# Sequence changes in a nanobody modelled against a DUF6894 domain-containing protein

## The covered surface and the starting design

The surface covered by this nanobody, on a DUF6894 domain-containing protein from Hyphomicrobiales, combines greasy strand residues, a charged helix face and several exposed loops. Everything reported here, structures and outcomes alike, is an in silico prediction based on a model's score for the interface; nothing was measured.

Target sequence: MKRYYFDLYNGDGLVSDENGQLFESPEQARAEAIRILHDIARDEMPDRDLVKITLKMRDTGGTQVLEASLTLNAAWTA

Starting nanobody sequence: QVQLQESGGGLVQSGGSLRLSCAASRNILSLNGVGWYRQAPGNQRELVASIMARSYLSYVDSVKGRFTISRDIAENTVYLQMNSLNPEDTAVYYCKGQKLGDDGTDEYWGKGTQVTVSS

A model of the two together, with the target as the first chain:
Amino acid sequence: MKRYYFDLYNGDGLVSDENGQLFESPEQARAEAIRILHDIARDEMPDRDLVKITLKMRDTGGTQVLEASLTLNAAWTA
Amino acid sequence: QVQLQESGGGLVQSGGSLRLSCAASRNILSLNGVGWYRQAPGNQRELVASIMARSYLSYVDSVKGRFTISRDIAENTVYLQMNSLNPEDTAVYYCKGQKLGDDGTDEYWGKGTQVTVSS
Repeated sequence: MKRYYFDLYNGDGLVSDENGQLFESPEQARAEAIRILHDIARDEMPDRDLVKITLKMRDTGGTQVLEASLTLNAAWTA
Repeated sequence: QVQLQESGGGLVQSGGSLRLSCAASRNILSLNGVGWYRQAPGNQRELVASIMARSYLSYVDSVKGRFTISRDIAENTVYLQMNSLNPEDTAVYYCKGQKLGDDGTDEYWGKGTQVTVSS
């Protein structure tokens, strides 16, 4: 098992993961990262037409090993 | 503006349990992170448990398996269930909320609730 940390970004805004969580594999940690992004989009969609959130996954040494972004942009068109 | 208020602290014997509550004045899902911190006299404030987004939970190693963070969206409340308490858990426990803004992070703190574990 290895420990991974997830940090949420929106521009200069940061919600940091101080303690992380243990995962059996980097693939399970990646799946968690994707689920975090999906949950944020679901919770914010009623309030905004544009959602862009970036999540960075770090290992114990502080190295970023994954970056994922989710963007939702809704606009009326003719 | 979110206001947070903790409750449920008190005096408990070693091996006992307490449940802390952090009531939010607005929809708790509008916060991207909610966490419980604790501070014993002479120490720095320590993050004990946190929720990121809807369901990503994280704990400091010293409480893992004994403490459980959860939330009740309908009641706008985050809980910390503390089991198998020992005297080293004695501290003021604070609830912190974080919301990502366009230009930084808004942080909200409760005023704290005392937990005292006697031997």

Both chains are numbered sequentially from their first residue, so nanobody positions do not follow an antibody numbering scheme.

On the target, F6, L8 and V15 offer hydrophobic strand surface, while E32, I36, D39, I40, R42, D43 and E44 line the helix. Loop residues such as D12, D17 and G20 lie around them. In the starting model, the nanobody's first loop (CDR1) placed N32 against target L8, with a hydrogen bond to E44. In the second loop (CDR2), Y56 lay among F6, D17, Q21, E32 and I36 of the target, and R54 formed a salt bridge with D43. The third loop (CDR3) set L100 against L8, N10, G13, L14 and V15. In the framework, D61 paired with target R3.

Each step below tested one or more mutations on the template, meaning the best design so far.

## S58T

The mutation was S to T at position 58, late in CDR2. It was predicted to bind about as well as the template, which was kept. S58 used its side chain to hydrogen-bond to the backbone of target G20. T58 still lay against G20, but that hydrogen bond was no longer modelled, and nearby M52 lost its contact with D17. Threonine is only slightly larger than serine and keeps the hydroxyl, which may be why so little changed.

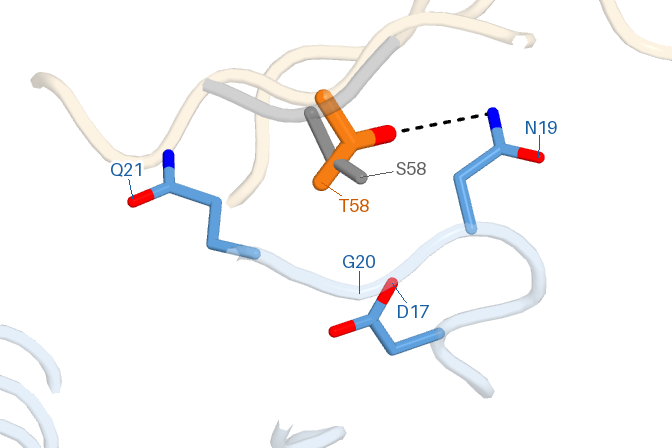
Close-up of S58T beside target residues D17, N19, G20 and Q21, with the old side chain in gray, the new one in orange and the target in blue. Only one of the repeated predictions is pictured each time, with dashes for its possible hydrogen bonds; the text follows the consensus of the predictions, so the two can differ.

## Y56F

Y to F at position 56, in the middle of CDR2, gave a large predicted loss, and the template stood. Y56 touched F6, D17, Q21, E32 and I36 on the target and hydrogen-bonded to D17. F56 kept the contacts with F6, Q21, E32 and I36 but lost both the contact and the hydrogen bond with D17. The change removes only a hydroxyl, so the likely reason is the missing polar partner for D17. Hydrogen bonds from L57 to Q21 and from S58 to G20 also disappeared.

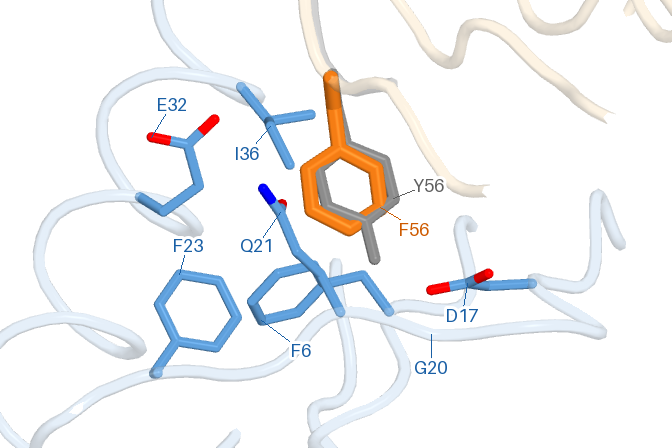
Close-up of Y56F with target residues F6, D17, G20, Q21, F23, E32 and I36.

## T105Y

Here T became Y at position 105, near the end of CDR3. The mutant scored far below the template and was not carried forward. T105 made a side-chain hydrogen bond to the backbone of target L14. Y105 gave that up for broad contact with L8, N10, G13, L14 and V15. Meanwhile, M52 lost V15 and D17, and A53 lost I40. One inference is that the large ring crowded this spot and disturbed CDR2's contacts; more contact at the mutated residue did not mean a better modelled interface.

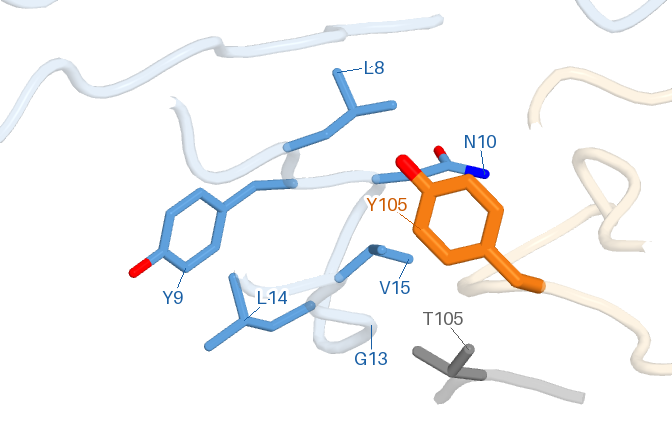
Close-up of T105Y with target residues L8, Y9, N10, G13, L14 and V15.

## G104D

The mutation G to D at position 104, in CDR3, was computed to be favorable, a plain gain, and D104 entered the template. Neither residue did much directly: G104 lay at the edge of contact with target D12 and G13, and D104 was similarly marginal, reaching N10 as well. Around it, L100 gained contact with Y9, and the backbones of D103 and N10 became hydrogen-bonded. These small changes do not clearly explain the gain, particularly since aspartate brings a negative charge near the acidic D12.

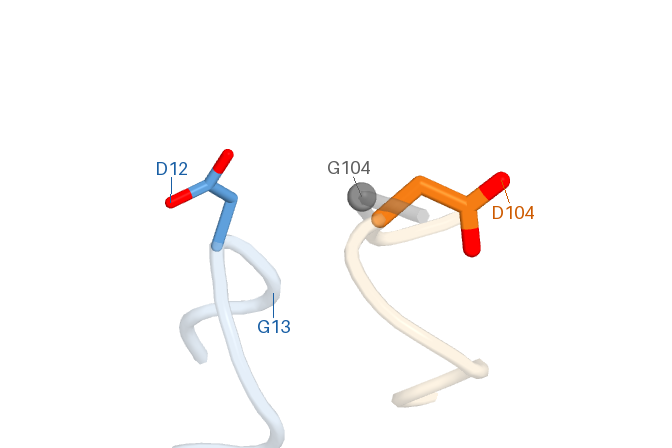
Close-up of G104D with target residues D12 and G13.

## T105V

This step returned to position 105 with T to V. The modelled interface neither improved nor deteriorated appreciably, and T105 stayed in the template. The threonine's hydrogen bond to the backbone of target L14 was lost, leaving V105 with only marginal contact with G13, L14 and V15. Valine is close to threonine in size but nonpolar, so better suited to greasy surroundings; that may have offset the lost hydrogen bond.

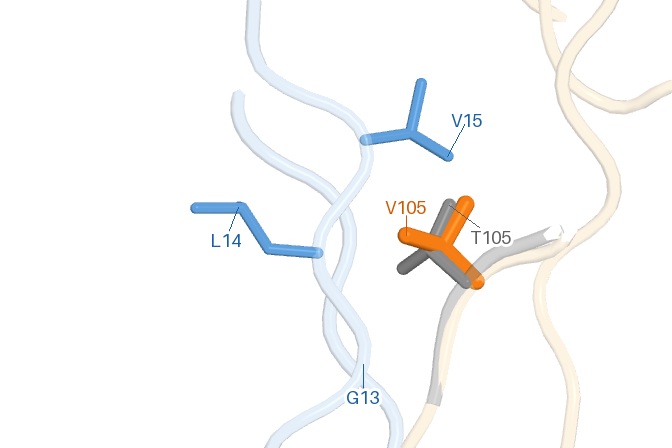
Close-up of T105V with target residues G13, L14 and V15.

## N32L, L57I and T105V

Three mutations were made together: N to L at position 32 in CDR1, L to I at position 57 in CDR2, and T to V at position 105 in CDR3. The combination was predicted to bind worse, and the template did not change. N32 had hydrogen-bonded to E44; L32 instead met L8, V15 and I40. I57 kept the backbone hydrogen bond to Q21, and V105 lay against G13 and V15 in place of threonine's hydrogen bond to L14. Elsewhere, L29 lost D43, M52 lost F6 and A53 lost I40, although L100 gained E44 and P46. T105V alone had been roughly neutral, but the loss cannot be assigned to either of the other mutations.

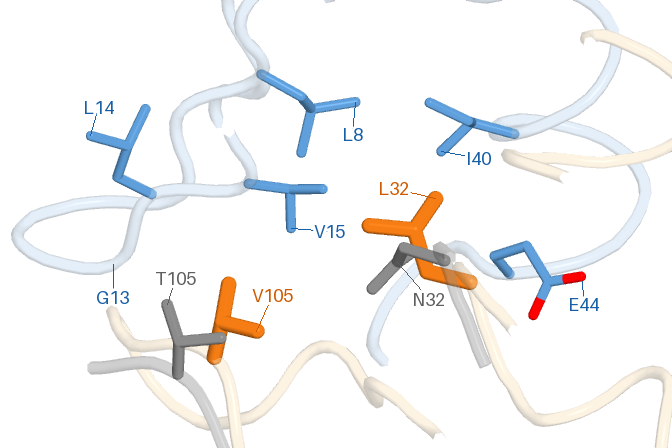
Close-up of N32L and T105V with target residues L8, G13, L14, V15, I40 and E44.

## G33F

At position 33, in CDR1, G was replaced by F. The result was a plain predicted gain, and F33 joined D104 in the template. G33 had no lasting contact with the target, whereas F33 lay against V15. A large hydrophobic side chain next to a hydrophobic valine is a reasonable explanation for the improvement. It came despite M52 losing its contact with F6.

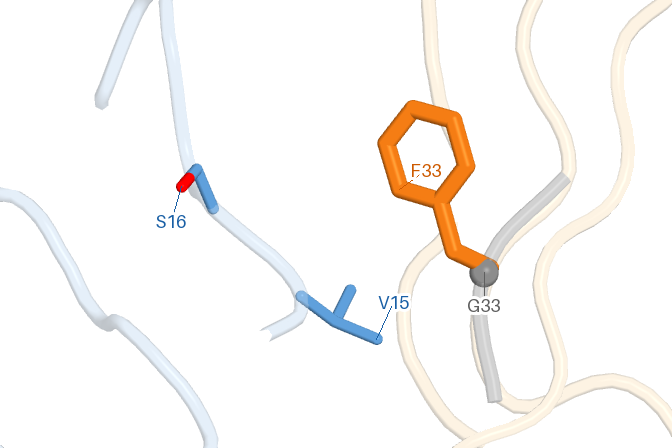
Close-up of G33F with target residues V15 and S16.

## N32L, L57I and T105V, second test

The same three mutations, N to L at position 32, L to I at position 57 and T to V at position 105, were now placed on a template containing F33. This time the combination scored above the template, and all three were carried forward. L32 touched L8, V15, I40 and E44 in place of N32's hydrogen bond to E44. I57 retained its backbone hydrogen bond to Q21, and V105 lay against G13, L14 and V15.

L100 also gained E44 and P46, while M52 lost L8 and D17 and A53 lost I40. The only difference from the earlier template was F33, so the value of this set appears to depend on its neighbor. Which of the three mattered most remains unresolved.

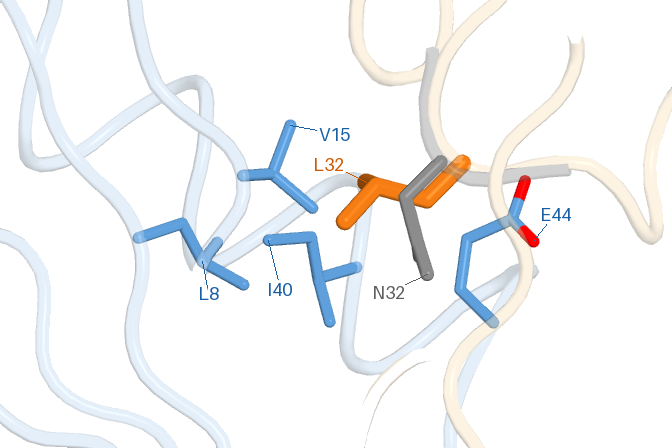
Close-up of N32L with target residues L8, V15, I40 and E44.

## L32F, D104K and V105A

This step combined L to F at position 32, D to K at position 104 and V to A at position 105. Together they were computed to be strongly unfavorable, so L32, D104 and V105 remained. F32 kept L8, V15 and I40 and added L14, but lost E44. K104 lost the backbone hydrogen bonding to N10, and the smaller A105 kept only L14 of the valine's contacts. Framework hydrogen bonds from Y37 to E18 and from L47 to N19 also went. The reduced hydrophobic contact at position 105 may have contributed, but the three effects cannot be separated.

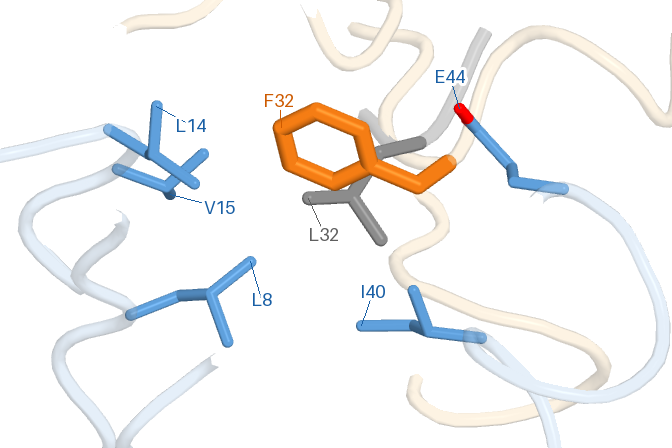
Close-up of L32F with target residues L8, L14, V15, I40 and E44.

## Y56L, I57Y and Q98I

The mutations were Y to L at position 56 and I to Y at position 57, both in CDR2, with Q to I at position 98 in CDR3. The modelled interface deteriorated sharply, and none was kept. L56 retained only Q21 and E32 of the contacts made by Y56, losing F6, I36 and the hydrogen bond to D17. Y57 preserved the backbone hydrogen bond to Q21, and I98 still touched V15. The change at position 56 removed the most contact, which suggests a role in the loss, but the step does not isolate it.

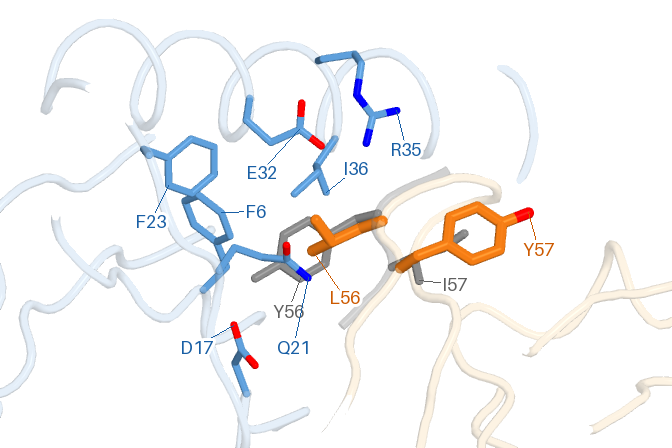
Close-up of Y56L and I57Y with target residues F6, D17, Q21, F23, E32, R35 and I36.

## S55A

S to A at position 55, in CDR2, left the predicted score about level, and S55 stayed. S55 hydrogen-bonded to R35 on the target helix; A55 could not, and was left with marginal contact with R35 and D39. The model therefore seems to place little weight on this hydrogen bond, perhaps because it lies among charged groups that have other ways to satisfy their polarity.

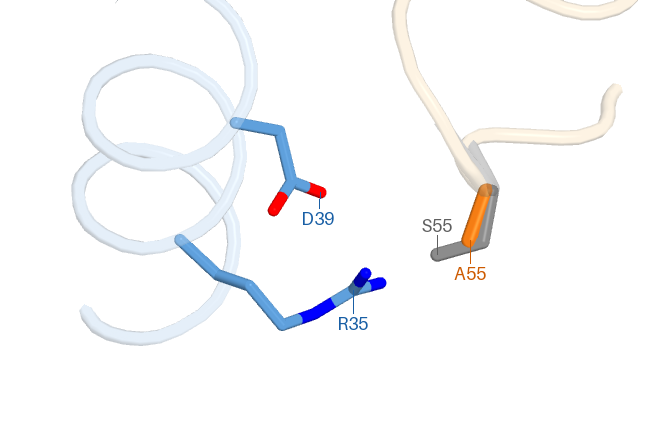
Close-up of S55A with target residues R35 and D39.

## L32Y

Position 32 was next changed from L to Y. This was a large predicted loss, and L32 was retained. Y32 still met L8, V15 and I40 but no longer E44. Nearby, L100 lost P46 and D103 lost its salt bridge with R48, while A53 gained I36. Tyrosine is bulkier than leucine and carries a polar hydroxyl, either of which may suit this largely hydrophobic site poorly.

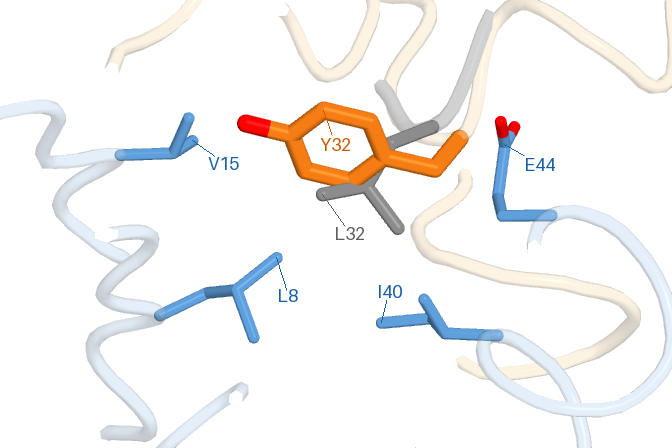
Close-up of L32Y with target residues L8, V15, I40 and E44.

## Y56R

Y to R at position 56 was predicted to bind far worse than the template, which stayed as it was. R56 formed a salt bridge with E32 and kept contact with I36, but lost F6, Q21 and the hydrogen bond to D17. It also brought its positive charge close to target R35. The new charge pairing evidently did not compensate in the model, plausibly because of that repulsion and the loss of the aromatic ring.

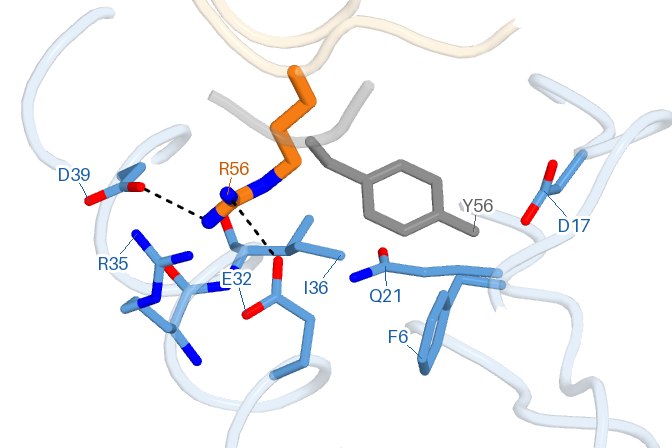
Close-up of Y56R with target residues F6, D17, Q21, E32, R35, I36 and D39.

## S55T

A second mutation at position 55, S to T, again scored level with the template, and S55 stayed. Like alanine, T55 lacked the modelled hydrogen bond to R35, with only marginal contact with E32, R35 and D39. Both a smaller and a slightly larger residue were thus tolerated, consistent with a position that contributes little.

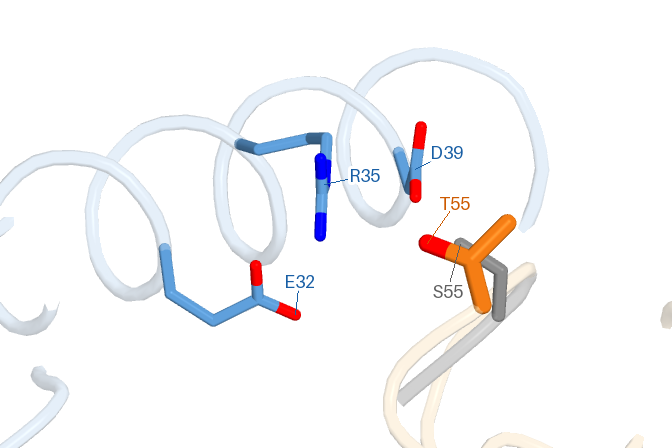
Close-up of S55T with target residues E32, R35 and D39.

## L100Y

L to Y at position 100, in CDR3, gave a plain predicted loss, so L100 was kept. L100 touched N10, E44 and P46. Y100 held on to N10 and E44 but exchanged P46 for I53. M52 regained F6 and L8, whereas L32 lost E44 and D103 lost its salt bridge with R48. The contacts are mixed; tyrosine's greater size and polarity may fit less well here than leucine.

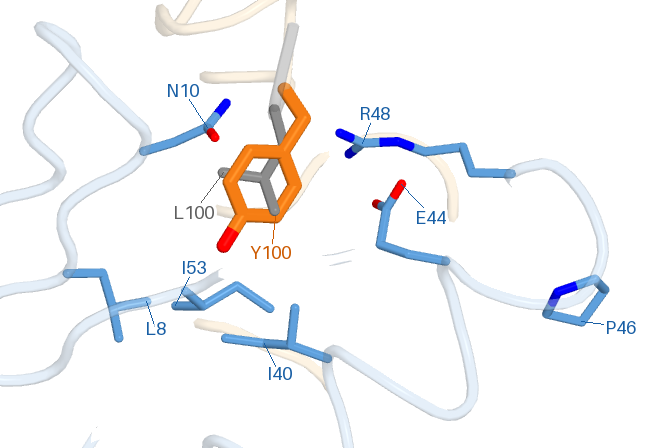
Close-up of L100Y with target residues L8, N10, I40, E44, P46, R48 and I53.

## F33I

The mutation F to I at position 33 produced a large predicted loss, and F33 remained in place. I33 still touched V15, so that contact alone cannot account for the difference. L32, however, lost V15, and the framework hydrogen bonds from Y37 to E18 and from L47 to N19 disappeared. Isoleucine is hydrophobic but smaller and not aromatic, which suggests that the size or flat ring of phenylalanine mattered.

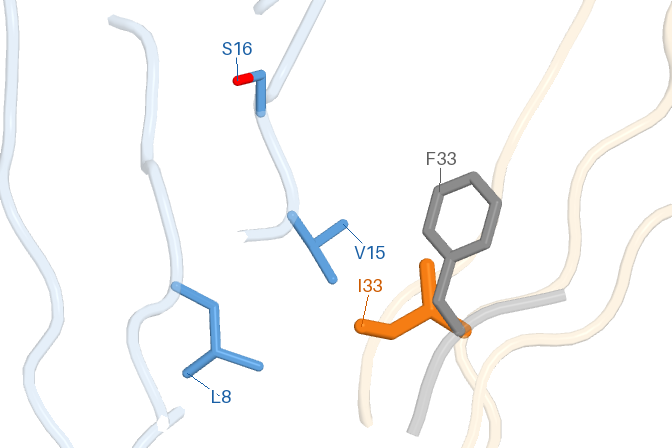
Close-up of F33I with target residues L8, V15 and S16.

## F33I, Y59L and D103V

F to I at position 33 was now combined with Y to L at position 59, at the end of CDR2, and D to V at position 103 in CDR3. The set scored far below the template and was dropped. I33 again met V15. L59 gained a backbone hydrogen bond to N19, where Y59 had made only marginal contact. V103 kept backbone hydrogen bonding to D12 but lost G11 and the salt bridge with R48, as expected for an uncharged side chain. Since F33I was already strongly unfavorable alone, the other two mutations cannot be judged.

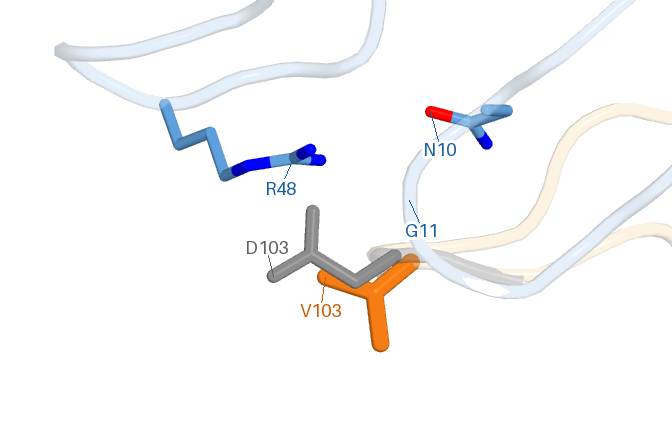
Close-up of D103V with target residues N10, G11 and R48.

## L31W, Y56D and D103N

This step joined L to W at position 31 in CDR1, Y to D at position 56 and D to N at position 103. It was computed to be far less favorable than the template, which was unchanged. W31 gained a backbone hydrogen bond to E44. D56 kept I36 and hydrogen-bonded to Q21, but lost F6 and D17 and sat near the like-charged E32. N103 retained its backbone hydrogen bond to D12 without the salt bridge to R48. Adding an acid beside E32 is a plausible liability, though the share of each mutation is unknown.

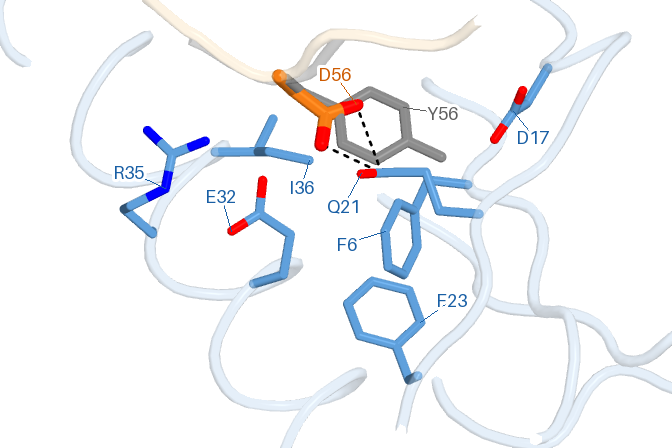
Close-up of Y56D with target residues F6, D17, Q21, F23, E32, R35 and I36.

## L32I

The final mutation was L to I at position 32. It was predicted to bind about as well as the template, and L32 was kept. I32 still met V15 and I40 but lost L8 and E44. L100 lost P46, and D102 and D103 both lost their salt bridges with R48, while A53 gained I36 and I40. L32Y had shown the same losses at P46 and between D103 and R48, so those alone do not explain its poor result. The tolerance of isoleucine instead points to a preference for a compact, nonpolar side chain.

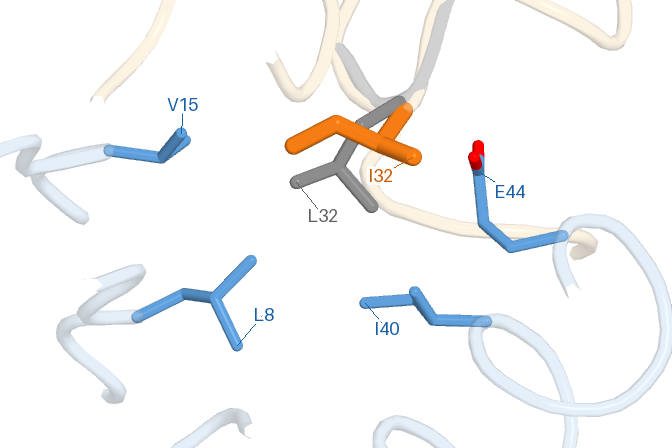
Close-up of L32I with target residues L8, V15, I40 and E44.

## The final design

The best design overall was the template formed by G104D, then G33F, then N32L, L57I and T105V together. It was predicted to bind far better than the starting nanobody, with a confidently modelled interface.

Final nanobody sequence: QVQLQESGGGLVQSGGSLRLSCAASRNILSLLFVGWYRQAPGNQRELVASIMARSYISYVDSVKGRFTISRDIAENTVYLQMNSLNPEDTAVYYCKGQKLGDDDVDEYWGKGTQVTVSS

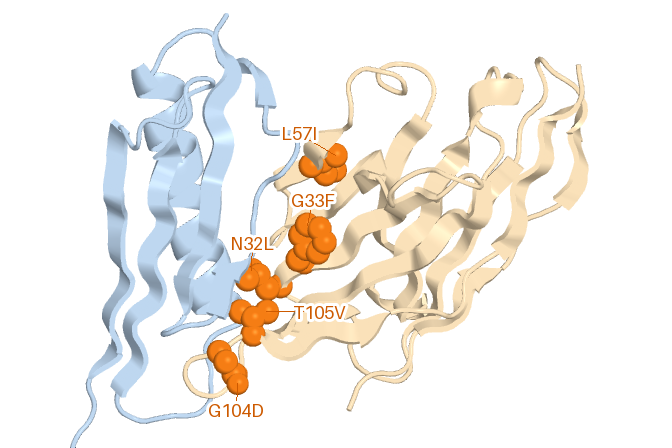
The whole final complex, with the target in pale blue, the nanobody in pale orange and the side chains that differ from the start shown as orange spheres.

## What this target wants from a binder

The predictions favor a tyrosine at binder position 56, where the ring lies against target F6 and I36 and the side chain hydrogen-bonds to D17. Phenylalanine and arginine were each strongly unfavorable alone. Leucine and aspartate fared as badly, though only in combinations. Every replacement lost the hydrogen bond to D17, making this the most consistent lesson of the series.

Around target V15, they favor hydrophobic side chains of the right shape. Position 33 gained from phenylalanine and lost heavily with isoleucine. Position 32 accepted leucine or isoleucine but not tyrosine; phenylalanine was tried there only alongside other changes. Leucine at 32 was itself tested only with L57I and T105V, a set that helped after F33 was present and hurt before. Hydrophobic neighbors are therefore best judged together.

In CDR3, leucine was preferred to tyrosine at position 100. Position 105 tolerated threonine or valine, while tyrosine appeared too large. Aspartate at 104 was favored over glycine for reasons the contacts leave unclear. The salt bridges from D102 and D103 to target R48 look sensible, yet the L32I model lost both without a predicted penalty, so their value is uncertain.

Positions 55 and 58 seem forgiving of small changes, even when a hydrogen bond is lost. What the predictions advise against is removing the polar group that meets D17, placing a bare charge at position 56 among the target's charged helix residues, or adding bulk at 105 simply to gain contacts.